The target was the enamine deaminase RidA (YjgF/YER057c/UK114 family) from Actinomycetota.

Target sequence: MSDWVSFRPPGTPHPFALAIASDQAVFVSGLSGHDPETGELPDDIPAQARQAMLNLKASLEASGSSLDEIVWFHPYVTKREYALEMDEVIKEFIGEIPPASGALVICDLAFPGMRLEFEAVAVKGARRVAHPANG

Starting minibinder: SPDDKVSEDDLNAAIRRAYEAAKRKAGGDRELLGELSIRVDYVALGAVVHYRDGRRVRAIELLERAV

Modelled complex:
Amino acid sequence: MSDWVSFRPPGTPHPFALAIASDQAVFVSGLSGHDPETGELPDDIPAQARQAMLNLKASLEASGSSLDEIVWFHPYVTKREYALEMDEVIKEFIGEIPPASGALVICDLAFPGMRLEFEAVAVKGARRVAHPANG
Amino acid sequence: SPDDKVSEDDLNAAIRRAYEAAKRKAGGDRELLGELSIRVDYVALGAVVHYRDGRRVRAIELLERAV
Repeated sequence: MSDWVSFRPPGTPHPFALAIASDQAVFVSGLSGHDPETGELPDDIPAQARQAMLNLKASLEASGSSLDEIVWFHPYVTKREYALEMDEVIKEFIGEIPPASGALVICDLAFPGMRLEFEAVAVKGARRVAHPANG
Repeated sequence: SPDDKVSEDDLNAAIRRAYEAAKRKAGGDRELLGELSIRVDYVALGAVVHYRDGRRVRAIELLERAV
């Protein structure tokens, strides 16, 4: 039986952790494209998507995992037309063998200017591989 | 080195101060508090990364100017 470490920033007003992790897996709360140096949100979709993936990478690495270990990923967008630009950025970070994903959700997000948010589950030691029938 | 003198307690205290500064700057405006608190969330993530990478003074500096 493994302990699950809840990564809550000290003094946060939020009722949730940024991530929860064990020696087996990491569940990452939805991350937006806010810049971790300034706290500011970029103006456009490629910039928000890129920073959101960098934030996801940072959270996973701080929890002992990596983007390569993601097995489930779920994007949220505020408008359907954001999906094409967003998907190109995600592919740059995730690579050719994708994790499982929930259906694209179109919804309002917590603050003005947020256009997307990513959540993910990583399994430590996992490696995504292509199914033999695909190739 | 100055980085070696920054403890995890110092980091945690700086994070708490950043959230408290967000609360003061919001002045009771709940929408603004939410926005500032999210900014602090991401700066705290960045600061944790800097701290673990040995850039501990930088981590504190980022938190002190988060809002």

All structures and binding outcomes here were computer predictions, not measurements.

## Candidate 1: Y42W

Y42W was predicted to bind far more weakly than the reference, the best design so far (here, the starting one). Y42, on binder helix 2, had nestled against target L31, S32, H34 and N55 and hydrogen-bonded to S32, including its backbone. The variant could not be placed reliably, perhaps because tryptophan is bulkier and lacks the hydroxyl.

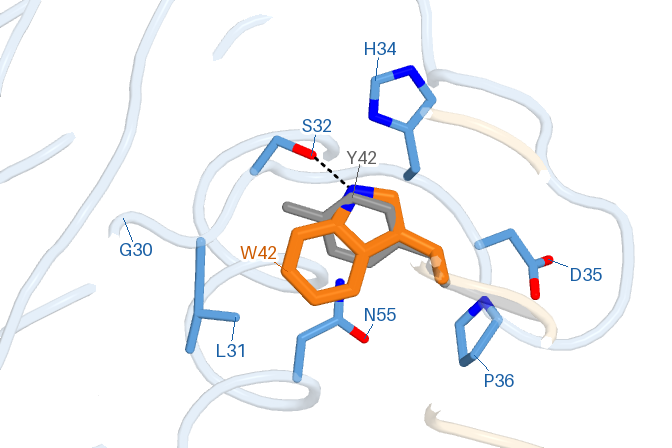
Y42W near target L31, S32, H34 and N55, with the old side chain gray, the new one orange and target residues blue. Throughout, dashed lines are the polar contacts of just the one model drawn; some don't hold up in repeat predictions, and the text doesn't count them.

## Candidate 2: L45S

Modeling L45S suggested severely impaired binding. L45, on helix 2, had rested on target helix residues N55, A58 and S59. No dependable binding position emerged with serine, which is probably too small and polar to cover that patch.

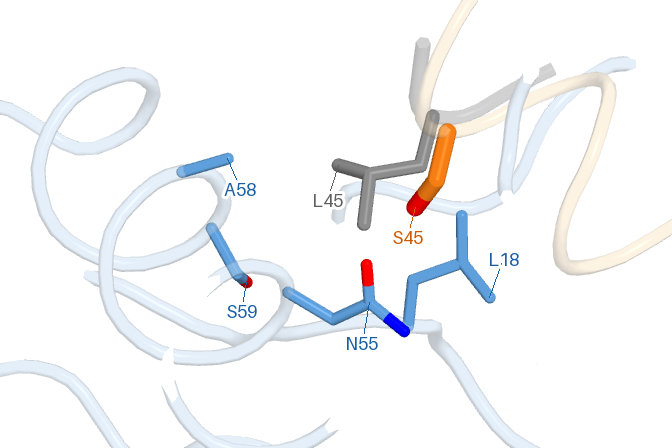
L45S with target L18, N55, A58 and S59.

## Candidate 3: V49I + R58I

The computed effect of V49I + R58I was unfavorable. On helix 2, I49 turned a marginal contact with target A58 into real packing, but on helix 3, I58 gave up arginine's salt bridge to target E37. Losing that charge pair plausibly hurt, although neither mutation was tested alone.

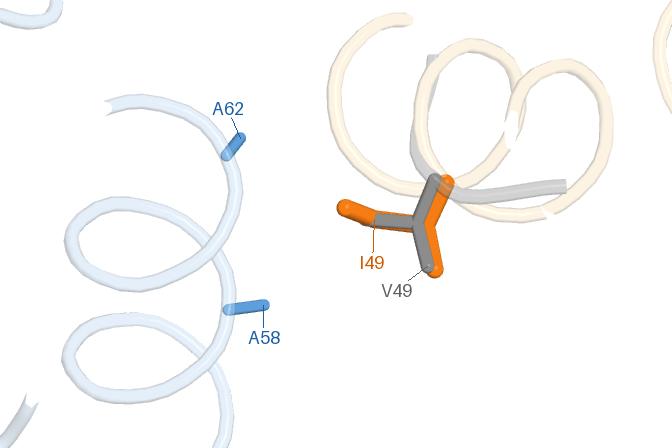
V49I with target A58 and A62.

## Candidate 4: E35F + L45Y

Carrying E35F + L45Y, the binder was expected to be much weaker than the reference. E35, on helix 2, had leaned on target F111, and L45 on the target helix. Tyrosine may have crowded the leucine site, but with an uncertain bound structure and two mutations, the cause stayed open.

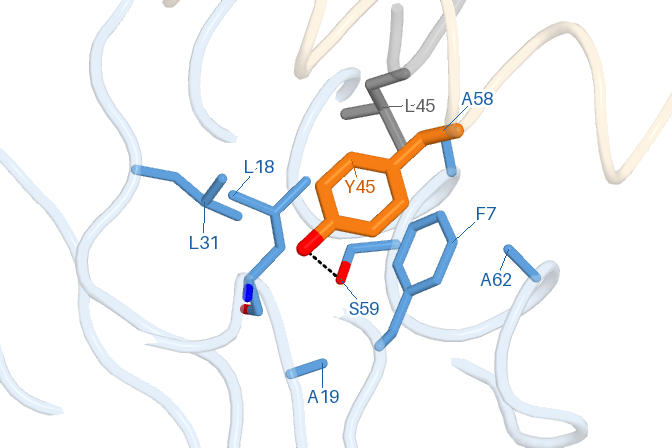
L45Y among target F7, L18, L31, A58, S59 and A62.

## Candidate 5: G34Y + H50R

G34Y + H50R came out with essentially unchanged predicted affinity. On helix 2, Y34 reached target H14 and A110, whereas glycine had only grazed F111. R50 replaced histidine's hydrogen bond to target E37 with packing and a salt bridge. The extra contacts brought no net benefit, and neither mutation was kept.

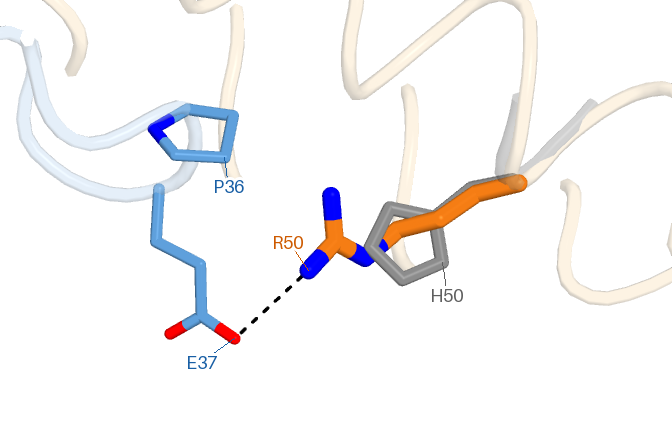
H50R with target P36 and E37.

## Candidate 6: G46A

In the model, G46A seemed to bind less strongly than the reference. The added methyl on helix 2 pressed on target P36, which glycine had hardly reached. Despite some gains elsewhere, binder L45 lost target N55 and A58, and binder H50 lost its hydrogen bond to E37. Even a methyl may have shifted how the helix sat.

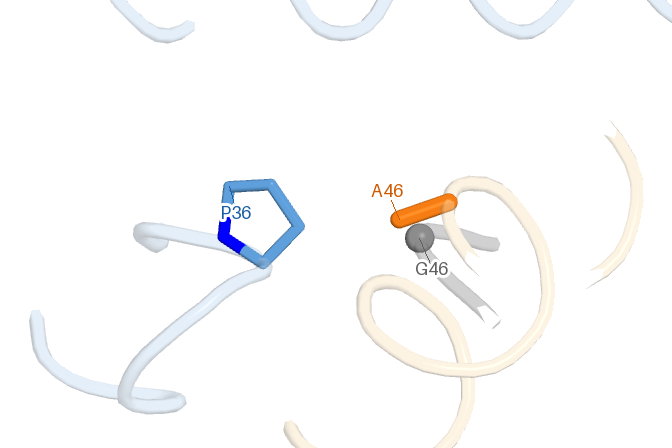
G46A beside target P36.

## Candidate 7: Y19R

When Y19R was modeled, binding appeared to suffer. Y19, on helix 1, had lain along target loop residues P9, G11, T12 and P13. Arginine kept G11 and T12 and hydrogen-bonded to the P10 backbone. A flexible, charged chain may suit this proline-rich surface less well than a flat ring.

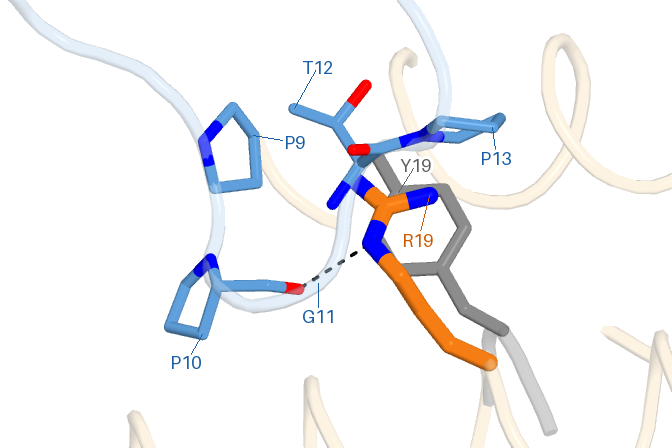
Y19R along target P9 to P13.

## Candidate 8: L45Q

The predicted effect of L45Q was strongly unfavorable. Glutamine touched target L18 and S59 and hydrogen-bonded to S59, but lost leucine's contacts with N55 and A58. As with serine, a polar group apparently could not replace nonpolar packing here.

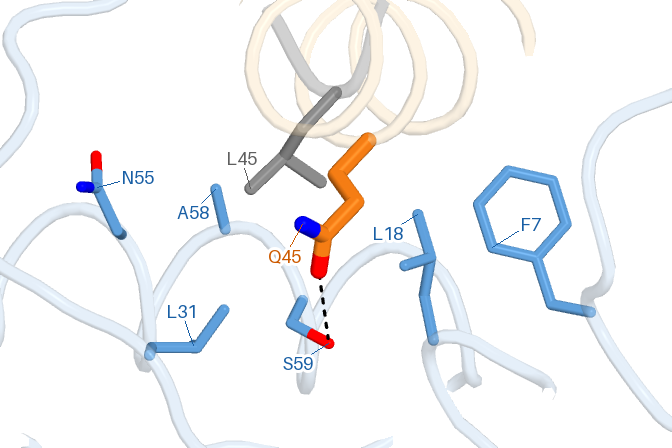
L45Q with target L18, N55, A58 and S59.

## Candidate 9: E35S + Y42Q

With E35S + Y42Q, the design was predicted to be a far weaker binder. S35 still touched target F111 and added a hydrogen bond to the A110 backbone. Q42 retained only target H34, losing L31, N55 and the bonds to S32, while binder L45 slipped off N55 and A58. Removing the tyrosine was the likelier cause, though it was not isolated.

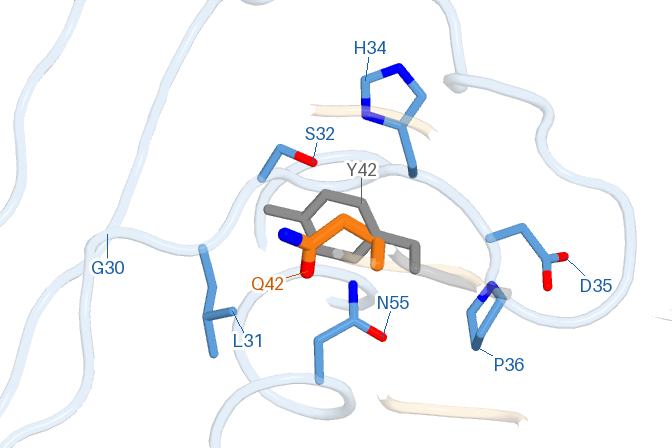
Y42Q near target L31, S32, H34 and N55.

## Candidate 10: I38N

For I38N, the prediction pointed to an affinity gain. On helix 2, isoleucine had sat against target H34 and F111. Asparagine kept F111 and hydrogen-bonded to H34, while binder R52 gained a bond to the target's E61 backbone. A small amide may suit a spot beside histidine better than a branched hydrocarbon. This became the reference.

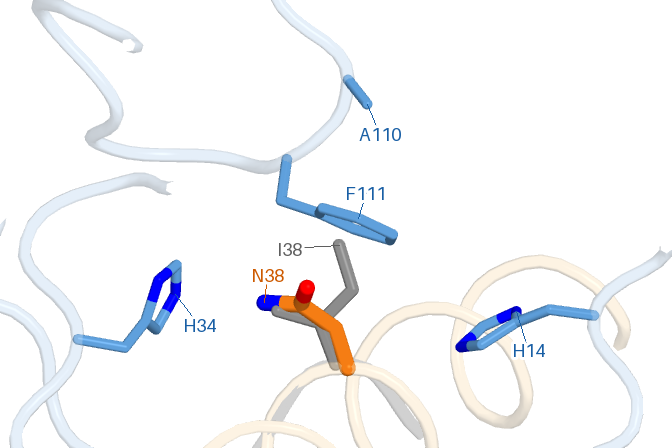
I38N with target H14, H34, A110 and F111.

## Candidate 11: V48T

The V48T variant seemed, computationally, to bind about as strongly as the reference. Valine, on helix 2, had only brushed target A62, and the similarly shaped threonine made no lasting contact. Little was apparently at stake, and valine stayed.

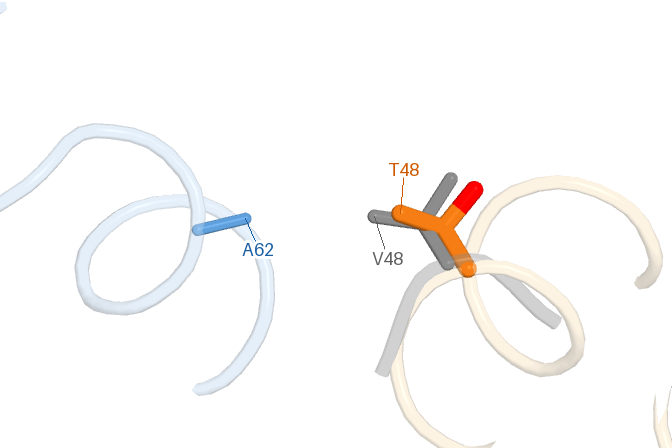
V48T beside target A62.

## Candidate 12: Y19F

Modeling Y19F left binding largely unaffected. Phenylalanine preserved all of tyrosine's loop contacts and added target P10, suggesting the hydroxyl was dispensable. The reference kept Y19.

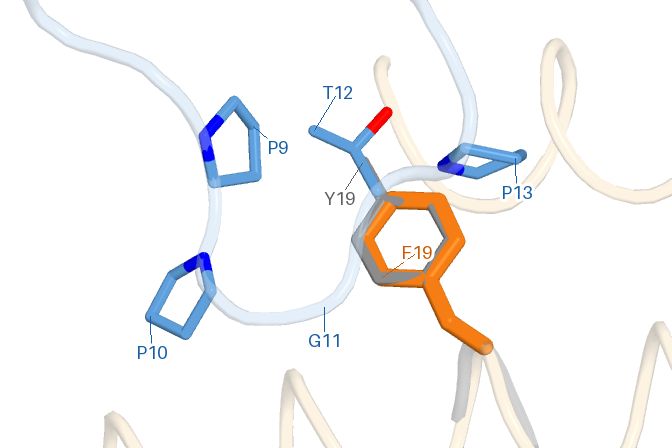
Y19F along target P9 to P13.

## Candidate 13: R39H

R39H had an unfavorable computed effect on binding. Arginine, on helix 2, had touched target G39. Histidine kept that contact and added packing and a backbone hydrogen bond with target T38, so the contacts did not explain the decline.

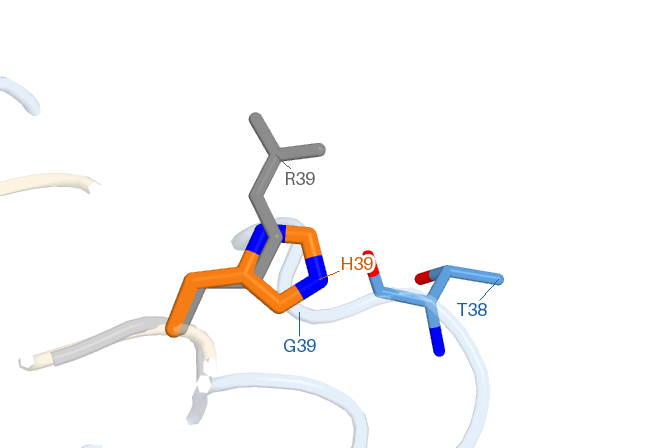
R39H with target T38 and G39.

## Candidate 14: Y19H

Carrying Y19H, the binder was predicted to be about level with the reference. The smaller ring touched only target G11 and T12, but binder S37 gained a hydrogen bond to H14, and binder D41 switched its bond from H14 to T12 and reached P9. These shifts may have compensated. Since arginine also lost P9 and P13, that loss alone probably did not explain its result. Y19 stayed.

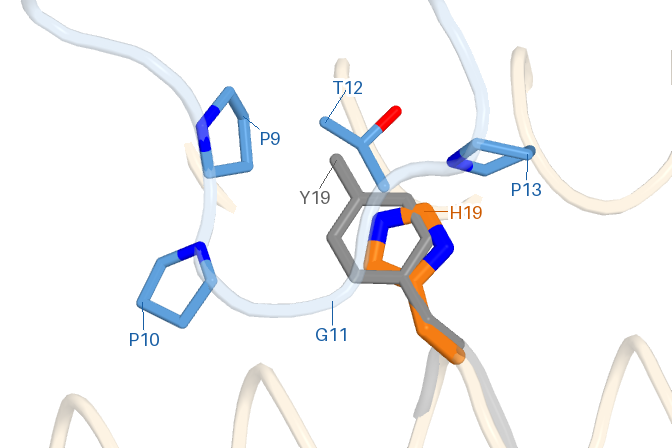
Y19H along target P9 to P13.

## Candidate 15: L62I

L62I registered as a predicted affinity gain. On helix 3, leucine had rested on target E37, whereas isoleucine merely skimmed P36 and E37. However, binder V43 now packed against target T38, and binder H50 against E37. The benefit may have been indirect, with the altered branching letting helix 2 settle closer. L62I joined I38N in the reference.

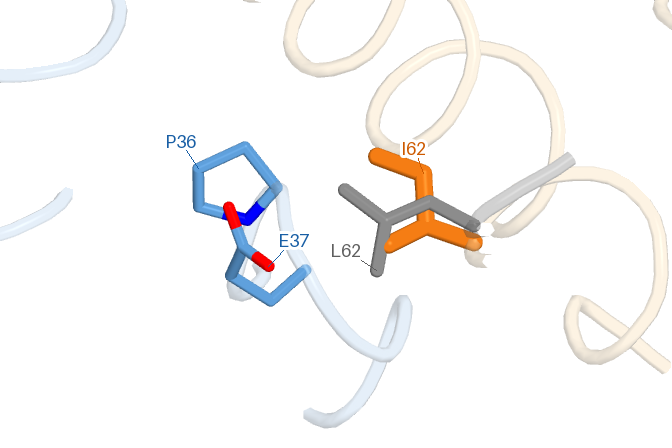
L62I near target P36 and E37.

## Candidate 16: N12V + R16H

N12V + R16H seemed to bind less strongly than the reference in the model. Both original helix 1 residues had contacted target P10. Valine still did, but the shorter H16 hardly reached P10 or G11. Binder V48 gained target F7, while binder H50 lost its packing on E37. Reduced cover of P10 may have mattered, but the mutations were not separated.

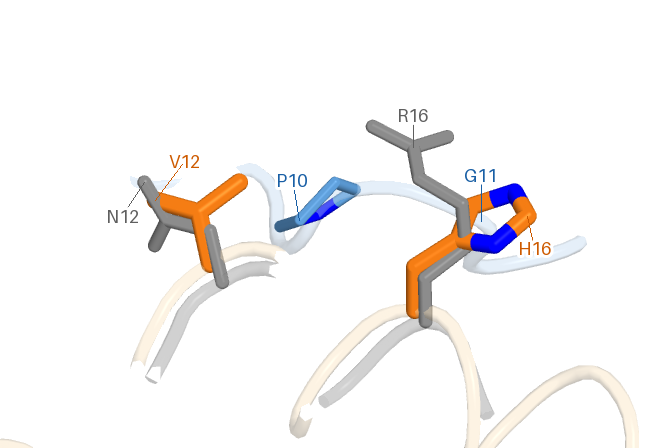
N12V + R16H with target P10 and G11.

## Candidate 17: I15M + G34M

Modeling I15M + G34M suggested enhanced binding. M15, on helix 1, kept isoleucine's contacts with target P9 and P10, while M34 spanned target P13, H14 and F111, a space glycine had left open. Binder D41 gained a hydrogen bond to T12 and binder V48 reached F7, although N38 lost its bond to target H34. Flexible, nonpolar filling at 34 was a plausible contributor, but neither mutation could be credited alone. Both were kept.

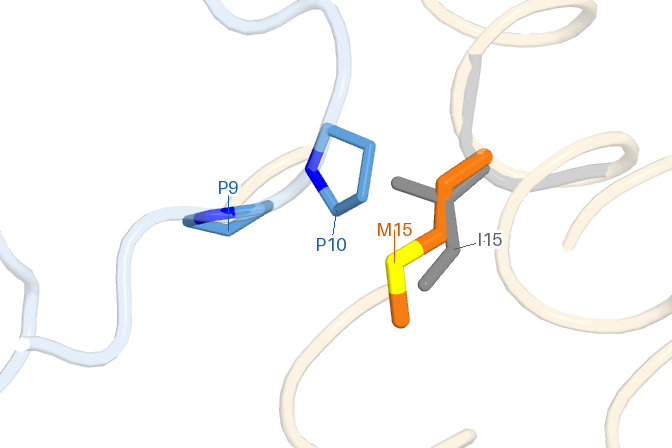
I15M with target P9 and P10.

## The final design

The best design combined I15M + G34M + I38N + L62I. It had a confidently modeled interface and was predicted to bind far better than the start.

Final sequence: SPDDKVSEDDLNAAMRRAYEAAKRKAGGDRELLMELSNRVDYVALGAVVHYRDGRRVRAIEILERAV

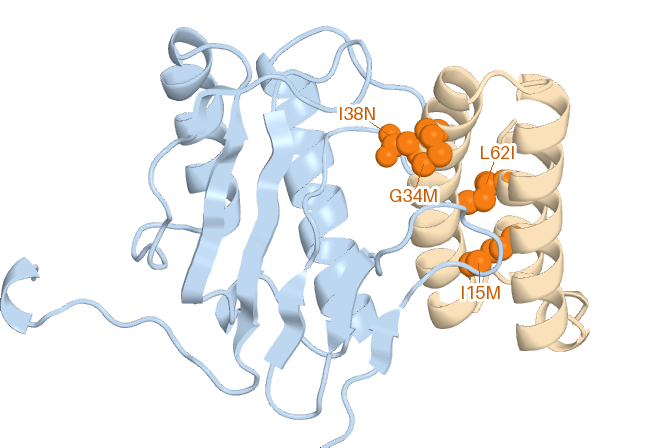
The final complex, with the target pale blue, the binder pale orange and side chains that differ from the start as orange spheres.

## What the predictions favored

The predictions favored an interface centered on binder helix 2, with tyrosine at 42 against the target's L31–H34 loop and leucine at 45 on its N55–S59 helix patch. Every candidate replacing either fared far worse. Nearby, they favored asparagine at 38 beside target F111 and glycine at 46 facing P36, with binder D41 hydrogen-bonding to target T12 and H14.

Along the target's P9–P13 loop, a ring at binder position 19 was preferred, whether tyrosine, phenylalanine or histidine. Methionines at 15 and 34 helped as a pair. Around target E37, the best design kept H50 as a hydrogen-bond partner and R58 as a counter-charge, with isoleucine preferred at 62.

The predictions argued against polar residues at 45, extra bulk at 42 or 46, arginine at 19 and histidine at 39. Less directly, they discouraged removing R58 or R16. A new hydrogen bond or contact was not reliably a gain, especially when the packing around Y42 and L45 loosened.